# Substitutions in a nanobody against a TonB family protein

The target is a TonB family protein from Sedimenticola selenatireducens, possibly a single domain of it. Every structure and binding effect here comes from computation rather than measurement.

Target sequence: MRNLYVTQLLKHIEQFKNYPLPARKRNIEGQVKVSFSLSASGILSGLQVTGGHALLNKATQRALERALPLPPSQVPVEWPIQVSFYLKYSLSM

Starting nanobody: QVQLQESGGGLVQPGGSLRLSCAASGSDISLYSMGWYRQPPGKQREWVATILRAGVEVYADSVKGRFAISRDNAKNTVYLQMNDLKPEDTAVYYCNAERGGVDSWGQGTQVTVSS

Predicted starting complex, target first:
Amino acid sequence: MRNLYVTQLLKHIEQFKNYPLPARKRNIEGQVKVSFSLSASGILSGLQVTGGHALLNKATQRALERALPLPPSQVPVEWPIQVSFYLKYSLSM
Amino acid sequence: QVQLQESGGGLVQPGGSLRLSCAASGSDISLYSMGWYRQPPGKQREWVATILRAGVEVYADSVKGRFAISRDNAKNTVYLQMNDLKPEDTAVYYCNAERGGVDSWGQGTQVTVSS
């Protein structure tokens, strides 16, 4: 069901996720949907960052900024690949 | 300490087009994630579009396919091309520069879409 490369990309991007202090102070939690098309040459297009509170969506855009360039695939994939996942922001941990 | 100045706002009929410009000074925009926000009458400021340092564009659903953000690092300027304008696009539009979680804002330019 989940592509191995998409799992690698999620793990990579998640390393750059930071809980924004204003959201933490206001106990704002949620998840942010990230989707994009990725070419064989590493070009990211059609980026959407949606579904969360504005502070979390912006924090996710910042995480993506820091995560670029994305790592290459270690496995064969059909290019371009459509990538979609959620980044979760939770204070319970 | 980047300073931002928007221009290009005005009155336009529905279906029309405008191009907003955001001239930056005090720092190179190549160091920043650049964006546009808008504040409709009586509403809170809302995000419109972002262009990352690497050139990746992202849009709010309400403007996707109608608006195009671009940057010209050599001119230190960011643009918002607005096509197929609708009355709900009426707002003060603000340019934004973001680096390391710190935002800088322009003073805004009024866009009014009215028949």

Numbering runs sequentially along each chain, not by an antibody scheme. The nanobody starts with CDR2 spanning the site: Thr50 hydrogen-bonds to target Gln61, while Leu52 and Arg53 rest against target Glu65. Val56 and Val58 share target Leu47, with Val56 also reaching Leu44 and Val58 reaching Gln48 and Gln61. Framework Trp47 lies against target Gln61, and CDR3 Glu98 against target Lys58 and Arg62.

Each step alters the reference, meaning the best design so far. Substitutions are always in the nanobody.

## Step 1: Glu98→Asp and Gly101→Arg

Predicted affinity increases with these CDR3 substitutions. Glu98 only leaned on target Lys58 and Arg62, whereas Asp98 forms salt bridges with both. Gly101 grazed Arg62, and Arg101 finds no lasting partner. Framework Tyr37 gains a hydrogen bond to Lys58, while Arg62 gains one from the Gly100 backbone and a salt bridge with nanobody Asp103. The shorter acid may position its charge better, but neither substitution is tested alone. Both enter the reference.

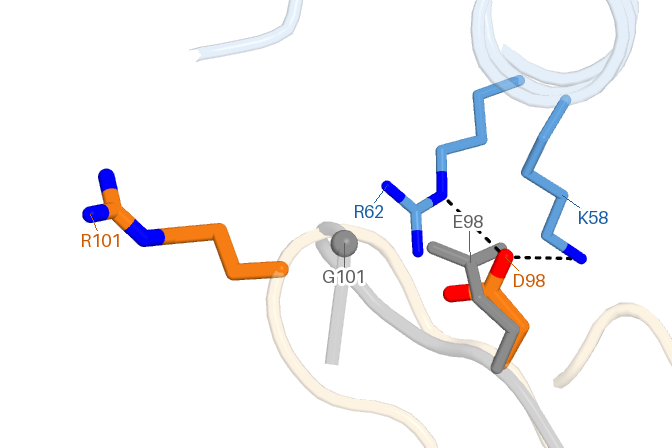
Glu98→Asp and Gly101→Arg near target Lys58 and Arg62, with old side chains gray, new ones orange and target residues blue. Only one of the repeated predictions is pictured each time, with dashes for its possible hydrogen bonds; the text follows the consensus of the predictions, so the two can differ.

## Step 2: Leu52→Ile

This CDR2 substitution brings a large predicted loss. Leu52 rests on target Glu65, but with isoleucine the complex cannot be placed reliably. Branching next to the backbone may fit poorly here.

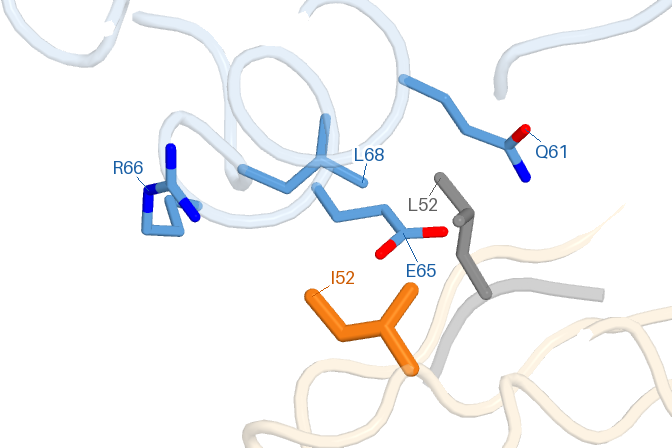
Leu52→Ile with target Gln61, Glu65, Arg66 and Leu68.

## Step 3: Thr50→Ser

Predicted affinity decreases sharply, and the binding mode becomes uncertain. Serine keeps the kind of hydroxyl that lets Thr50 bond to target Gln61, so threonine's methyl group may help orient it or fill space.

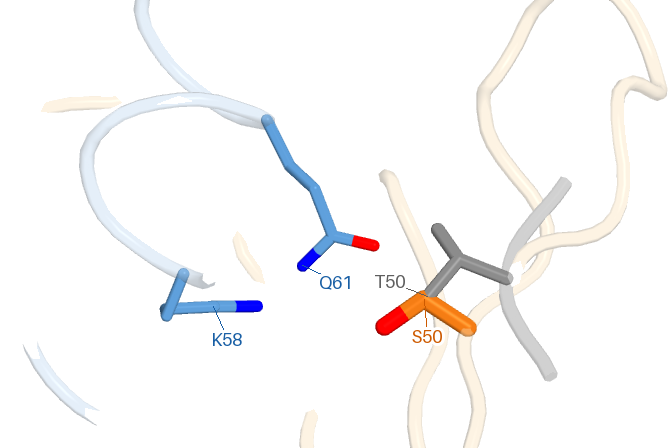
Thr50→Ser with target Lys58 and Gln61.

## Step 4: Val56→Tyr and Val58→Leu

Together these give a large predicted loss, with no dependable arrangement of the complex. Both valines touch target Leu47, and Val56 also meets Leu44. The replacements may suit this nonpolar patch poorly in shape, though either could be responsible.

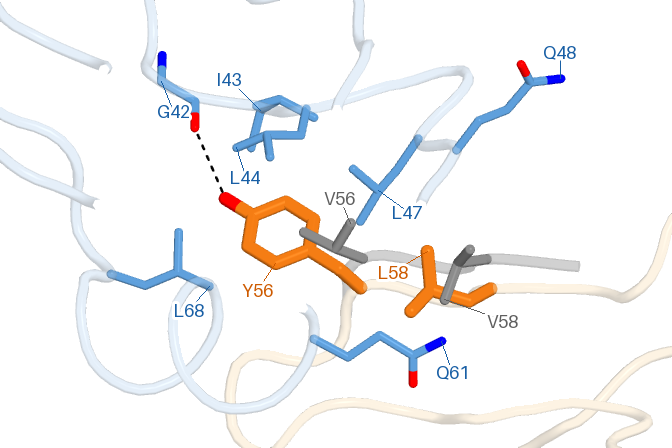
Val56→Tyr and Val58→Leu with target residues including Leu44, Leu47 and Gln61.

## Step 5: Arg53→Gly

The result is a steep decrease in predicted affinity. In the reference, Arg53 holds target Glu65 through a backbone hydrogen bond, packing and a salt bridge. Glycine removes the charge and may loosen CDR2, which could explain why no clear binding mode emerges.

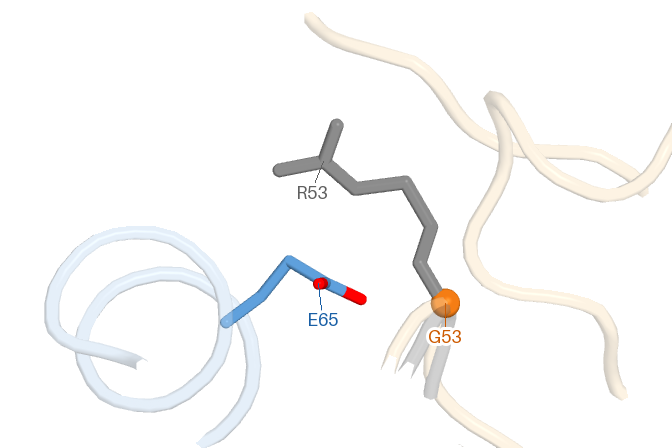
Arg53→Gly, overlaid on the reference pose, with target Glu65.

## Step 6: Val58→Ile

This substitution yields a predicted gain. Val58 touches only target Leu47 in the reference, while Ile58 reaches Leu47, Val49 and Gln61. An extra carbon probably fills space between the target's strand and helix while preserving valine's branching. Ile58 joins the reference.

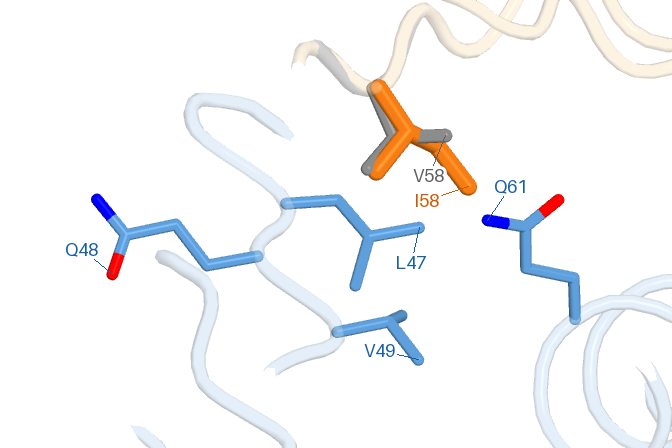
Val58→Ile with target Leu47, Gln48, Val49 and Gln61.

## Step 7: Val56→Ala

Predicted affinity decreases substantially. Val56 covers target Leu44 and Leu47, and alanine is probably too short to do the same. The variant's placement is uncertain.

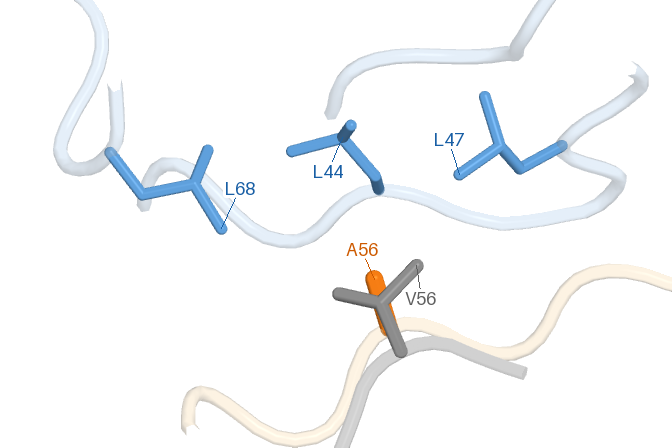
Val56→Ala with target Leu44, Leu47 and Leu68.

## Step 8: Leu52→His and Asp103→Glu

A large predicted loss follows, without a trustworthy pose. Leu52 lies against target Glu65, and Asp103 now pairs with target Lys58 and Arg62. A polar ring in CDR2 or a longer acid in CDR3 could each disturb the fit.

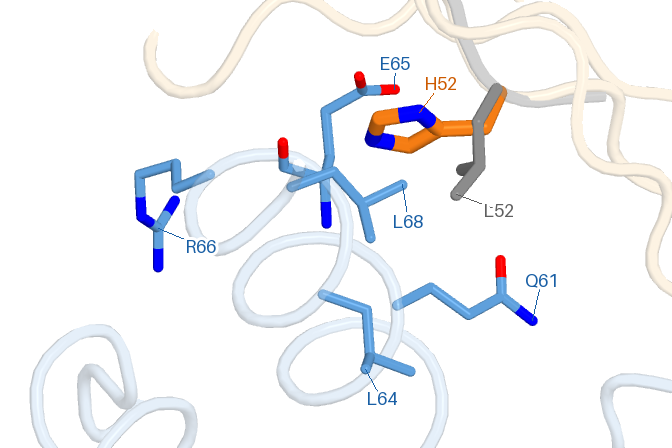
Leu52→His, overlaid on the reference pose, with target residues including Leu64, Glu65 and Leu68.

## Step 9: Ser33→Thr and Arg53→Phe

With this pair, predicted affinity decreases markedly and the orientation is unresolved. Ser33, in CDR1, only brushes target Glu65. Phenylalanine cannot replace Arg53's salt bridge to that residue, a plausible cause, although Thr33 may contribute.

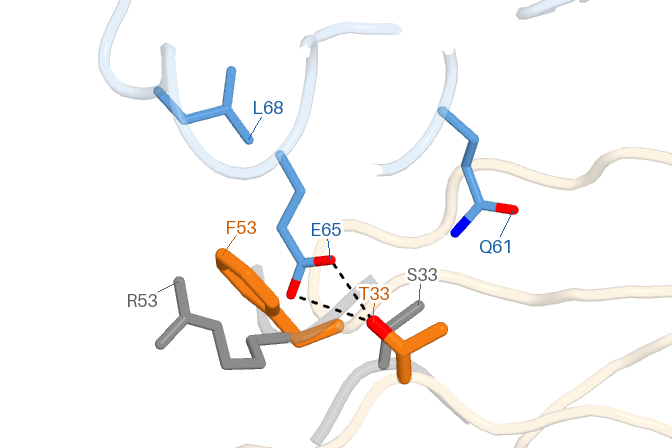
Ser33→Thr and Arg53→Phe with target Gln61, Glu65 and Leu68.

## Step 10: Ile58→Glu and Asp98→Trp

The predicted loss is large, and no convincing complex forms. Glutamate brings charge where Ile58 meets target Leu47, Val49 and Gln61. Tryptophan removes the charge that pairs with target Lys58 and Arg62. Either mismatch might suffice.

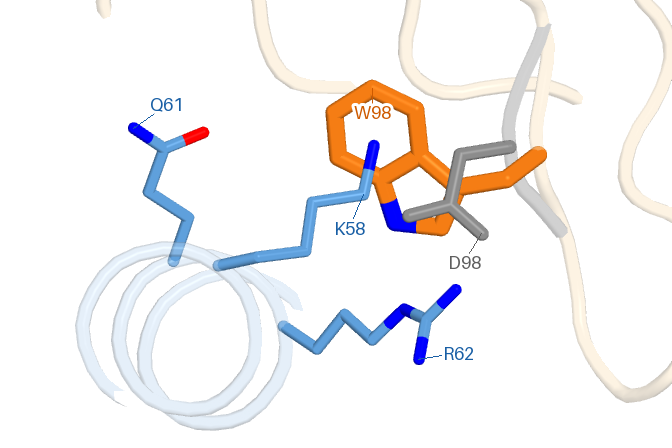
Asp98→Trp, overlaid on the reference pose, with target Lys58, Gln61 and Arg62.

## Step 11: Glu57→Arg

Reversing this CDR2 charge causes a large predicted loss and leaves the pose in doubt. Glu57 hardly reaches target Leu47, so its contacts do not explain the result.

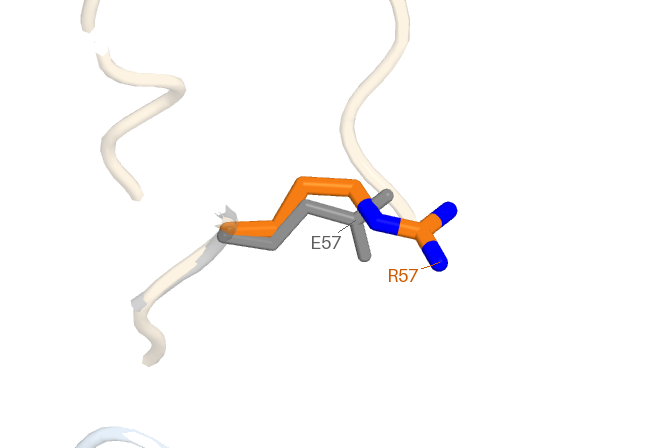
Glu57→Arg, overlaid on the reference pose, with no target residue near enough to draw.

## Step 12: Arg53→Phe and Gly100→Gln

Predicted affinity decreases steeply, with no reliable placement. Phenylalanine again forfeits the salt bridge to target Glu65. Glutamine may also restrict the CDR3 backbone where Gly100 bonds to target Arg62, but the two effects cannot be separated.

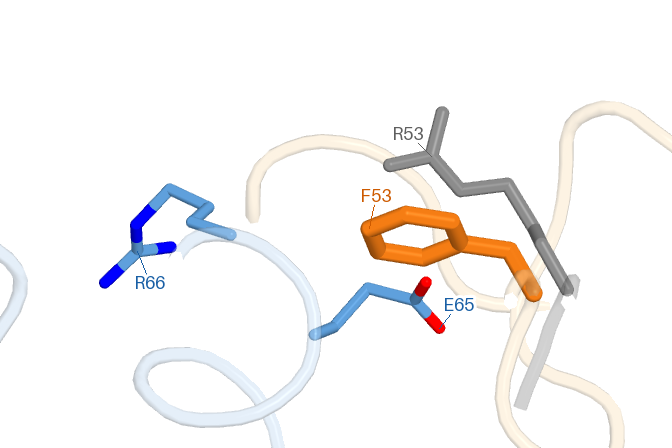
Arg53→Phe, overlaid on the reference pose, with target Glu65 and Arg66.

## Step 13: Thr50→Asn

Here there is a large predicted loss. Thr50's hydrogen bond to target Gln61 gives way to a marginal contact from Asn50. Taken with the serine result, this suggests that threonine's shape matters as well as its polarity.

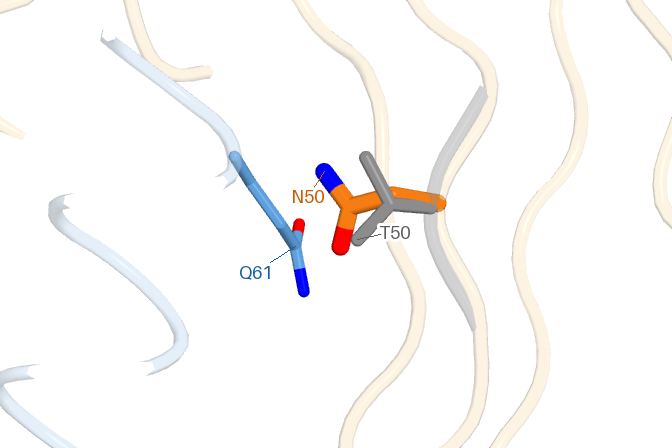
Thr50→Asn with target Gln61.

## Step 14: Asp98→Tyr

On its own, this substitution sharply decreases predicted affinity, and the binding mode is unclear. A bulky, neutral ring cannot reproduce Asp98's salt bridges to target Lys58 and Arg62, which probably accounts for the loss.

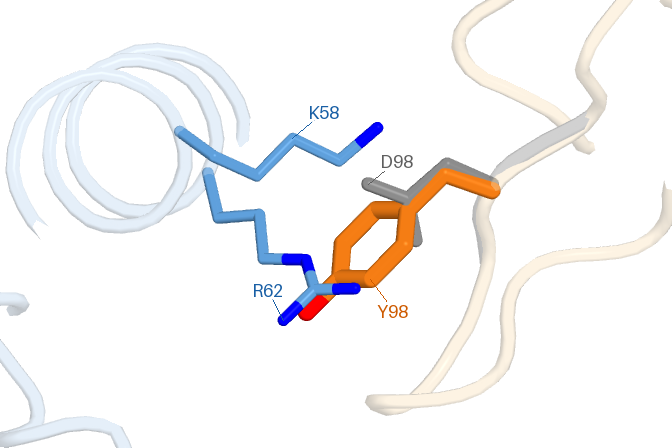
Asp98→Tyr, overlaid on the reference pose, with target Lys58 and Arg62.

## Step 15: Val56→Ala and Arg101→Gln

The combination produces a large predicted loss and an uncertain pose. Arg101 only skims target Arg62. Shortening Val56 beside target Leu44 and Leu47 was already costly alone, so little can be inferred about Gln101.

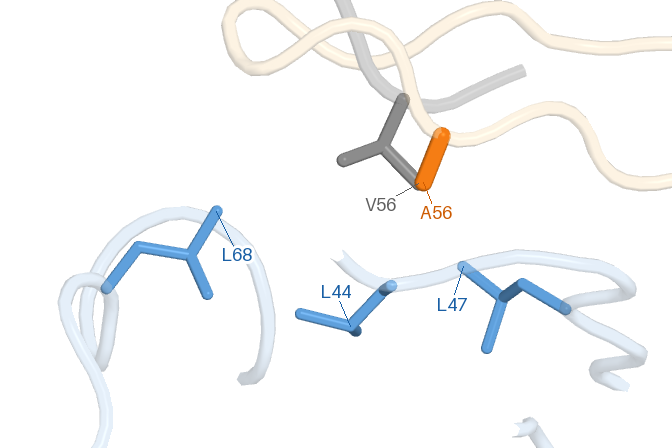
Val56→Ala with target Leu44, Leu47 and Leu68.

## Step 16: Asp98→Leu

Once more, predicted affinity decreases greatly, and the complex is poorly defined. Leucine resembles aspartate in shape but cannot pair with target Lys58 and Arg62. That points to missing charge, beyond bulk alone.

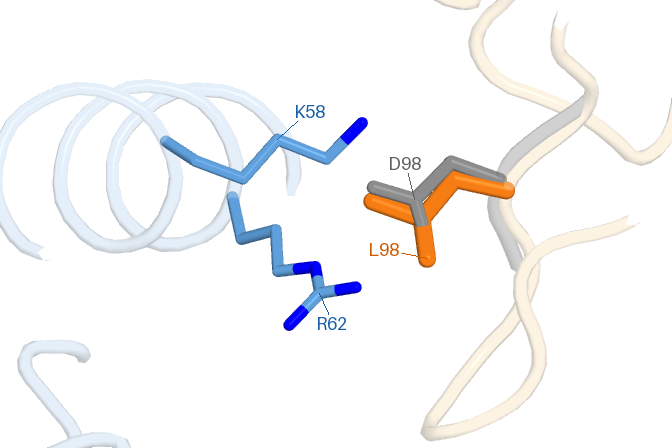
Asp98→Leu, overlaid on the reference pose, with target Lys58 and Arg62.

## Step 17: Leu52→Phe

Predicted affinity increases. Where Leu52 met only target Glu65, Phe52 contacts Leu47, Gln61, Leu64, Glu65 and Leu68. Its ring appears to reach a leucine-lined surface that the smaller side chain missed. This seems to outweigh losses elsewhere: nanobody Asn96 and Asp103 give up their bonds to target Lys58, and Asp98 stops packing on Arg62 but keeps its salt bridges. Phe52 enters the reference.

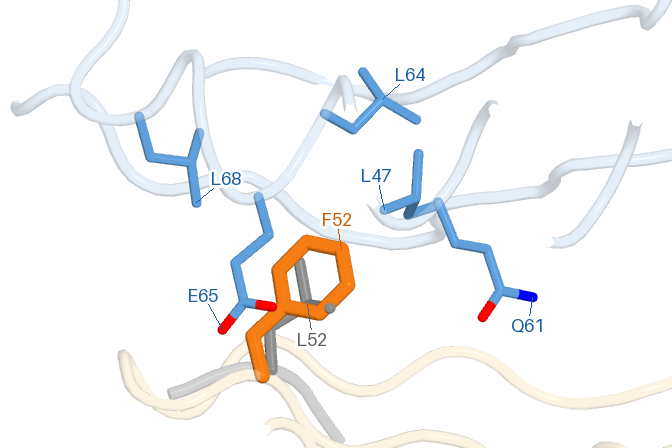
Leu52→Phe with target Leu47, Gln61, Leu64, Glu65 and Leu68.

## Step 18: Ile58→Ser and Asp98→Tyr

These substitutions lead to a large predicted loss, with no credible pose. Serine probably cannot match Ile58's packing on target Leu47 and Gln61. However, Tyr98 removes the salt bridges to target Lys58 and Arg62 and was costly alone, so serine's share is unknown.

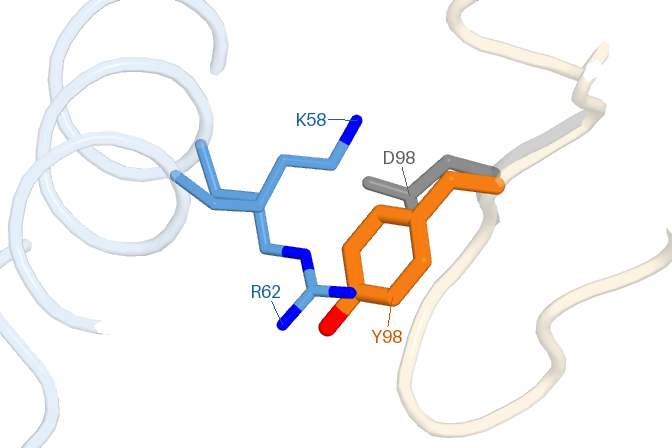
Asp98→Tyr, overlaid on the reference pose, with target Lys58 and Arg62.

## The final design

The best design is the reference from step 17, carrying Leu52→Phe, Val58→Ile, Glu98→Asp and Gly101→Arg. Its predicted affinity is far above the start's, though the modelled interface is only moderately certain.

Final sequence: QVQLQESGGGLVQPGGSLRLSCAASGSDISLYSMGWYRQPPGKQREWVATIFRAGVEIYADSVKGRFAISRDNAKNTVYLQMNDLKPEDTAVYYCNADRGRVDSWGQGTQVTVSS

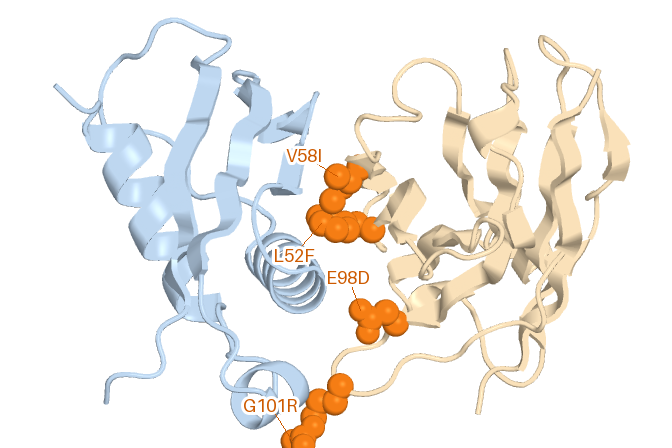
The final complex, with the target pale blue, the nanobody pale orange and side chains that differ from the start as orange spheres.

## What this target wants from a binder

The predictions favor nonpolar CDR2 side chains around target Leu47: phenylalanine at 52, which also reaches target Leu64 and Leu68, isoleucine at 58 and valine at 56. Target Gln61 is best served by Thr50's hydrogen bond, with nanobody Trp47 packed alongside.

They also favor complementary charges along the target helix. Nanobody Arg53 pairs with target Glu65, and Asp98 with target Lys58 and Arg62, supported by nanobody Tyr37, Gly100 and Asp103. Arg101 has no established role of its own.

The predictions argue against replacing Asp98 with a neutral, hydrophobic residue, stripping Arg53's side chain, shrinking Val56 or, for unclear reasons, reversing Glu57's charge. Even Thr50→Ser and Leu52→Ile bring large predicted losses, so chemical similarity alone is a poor guide at this interface.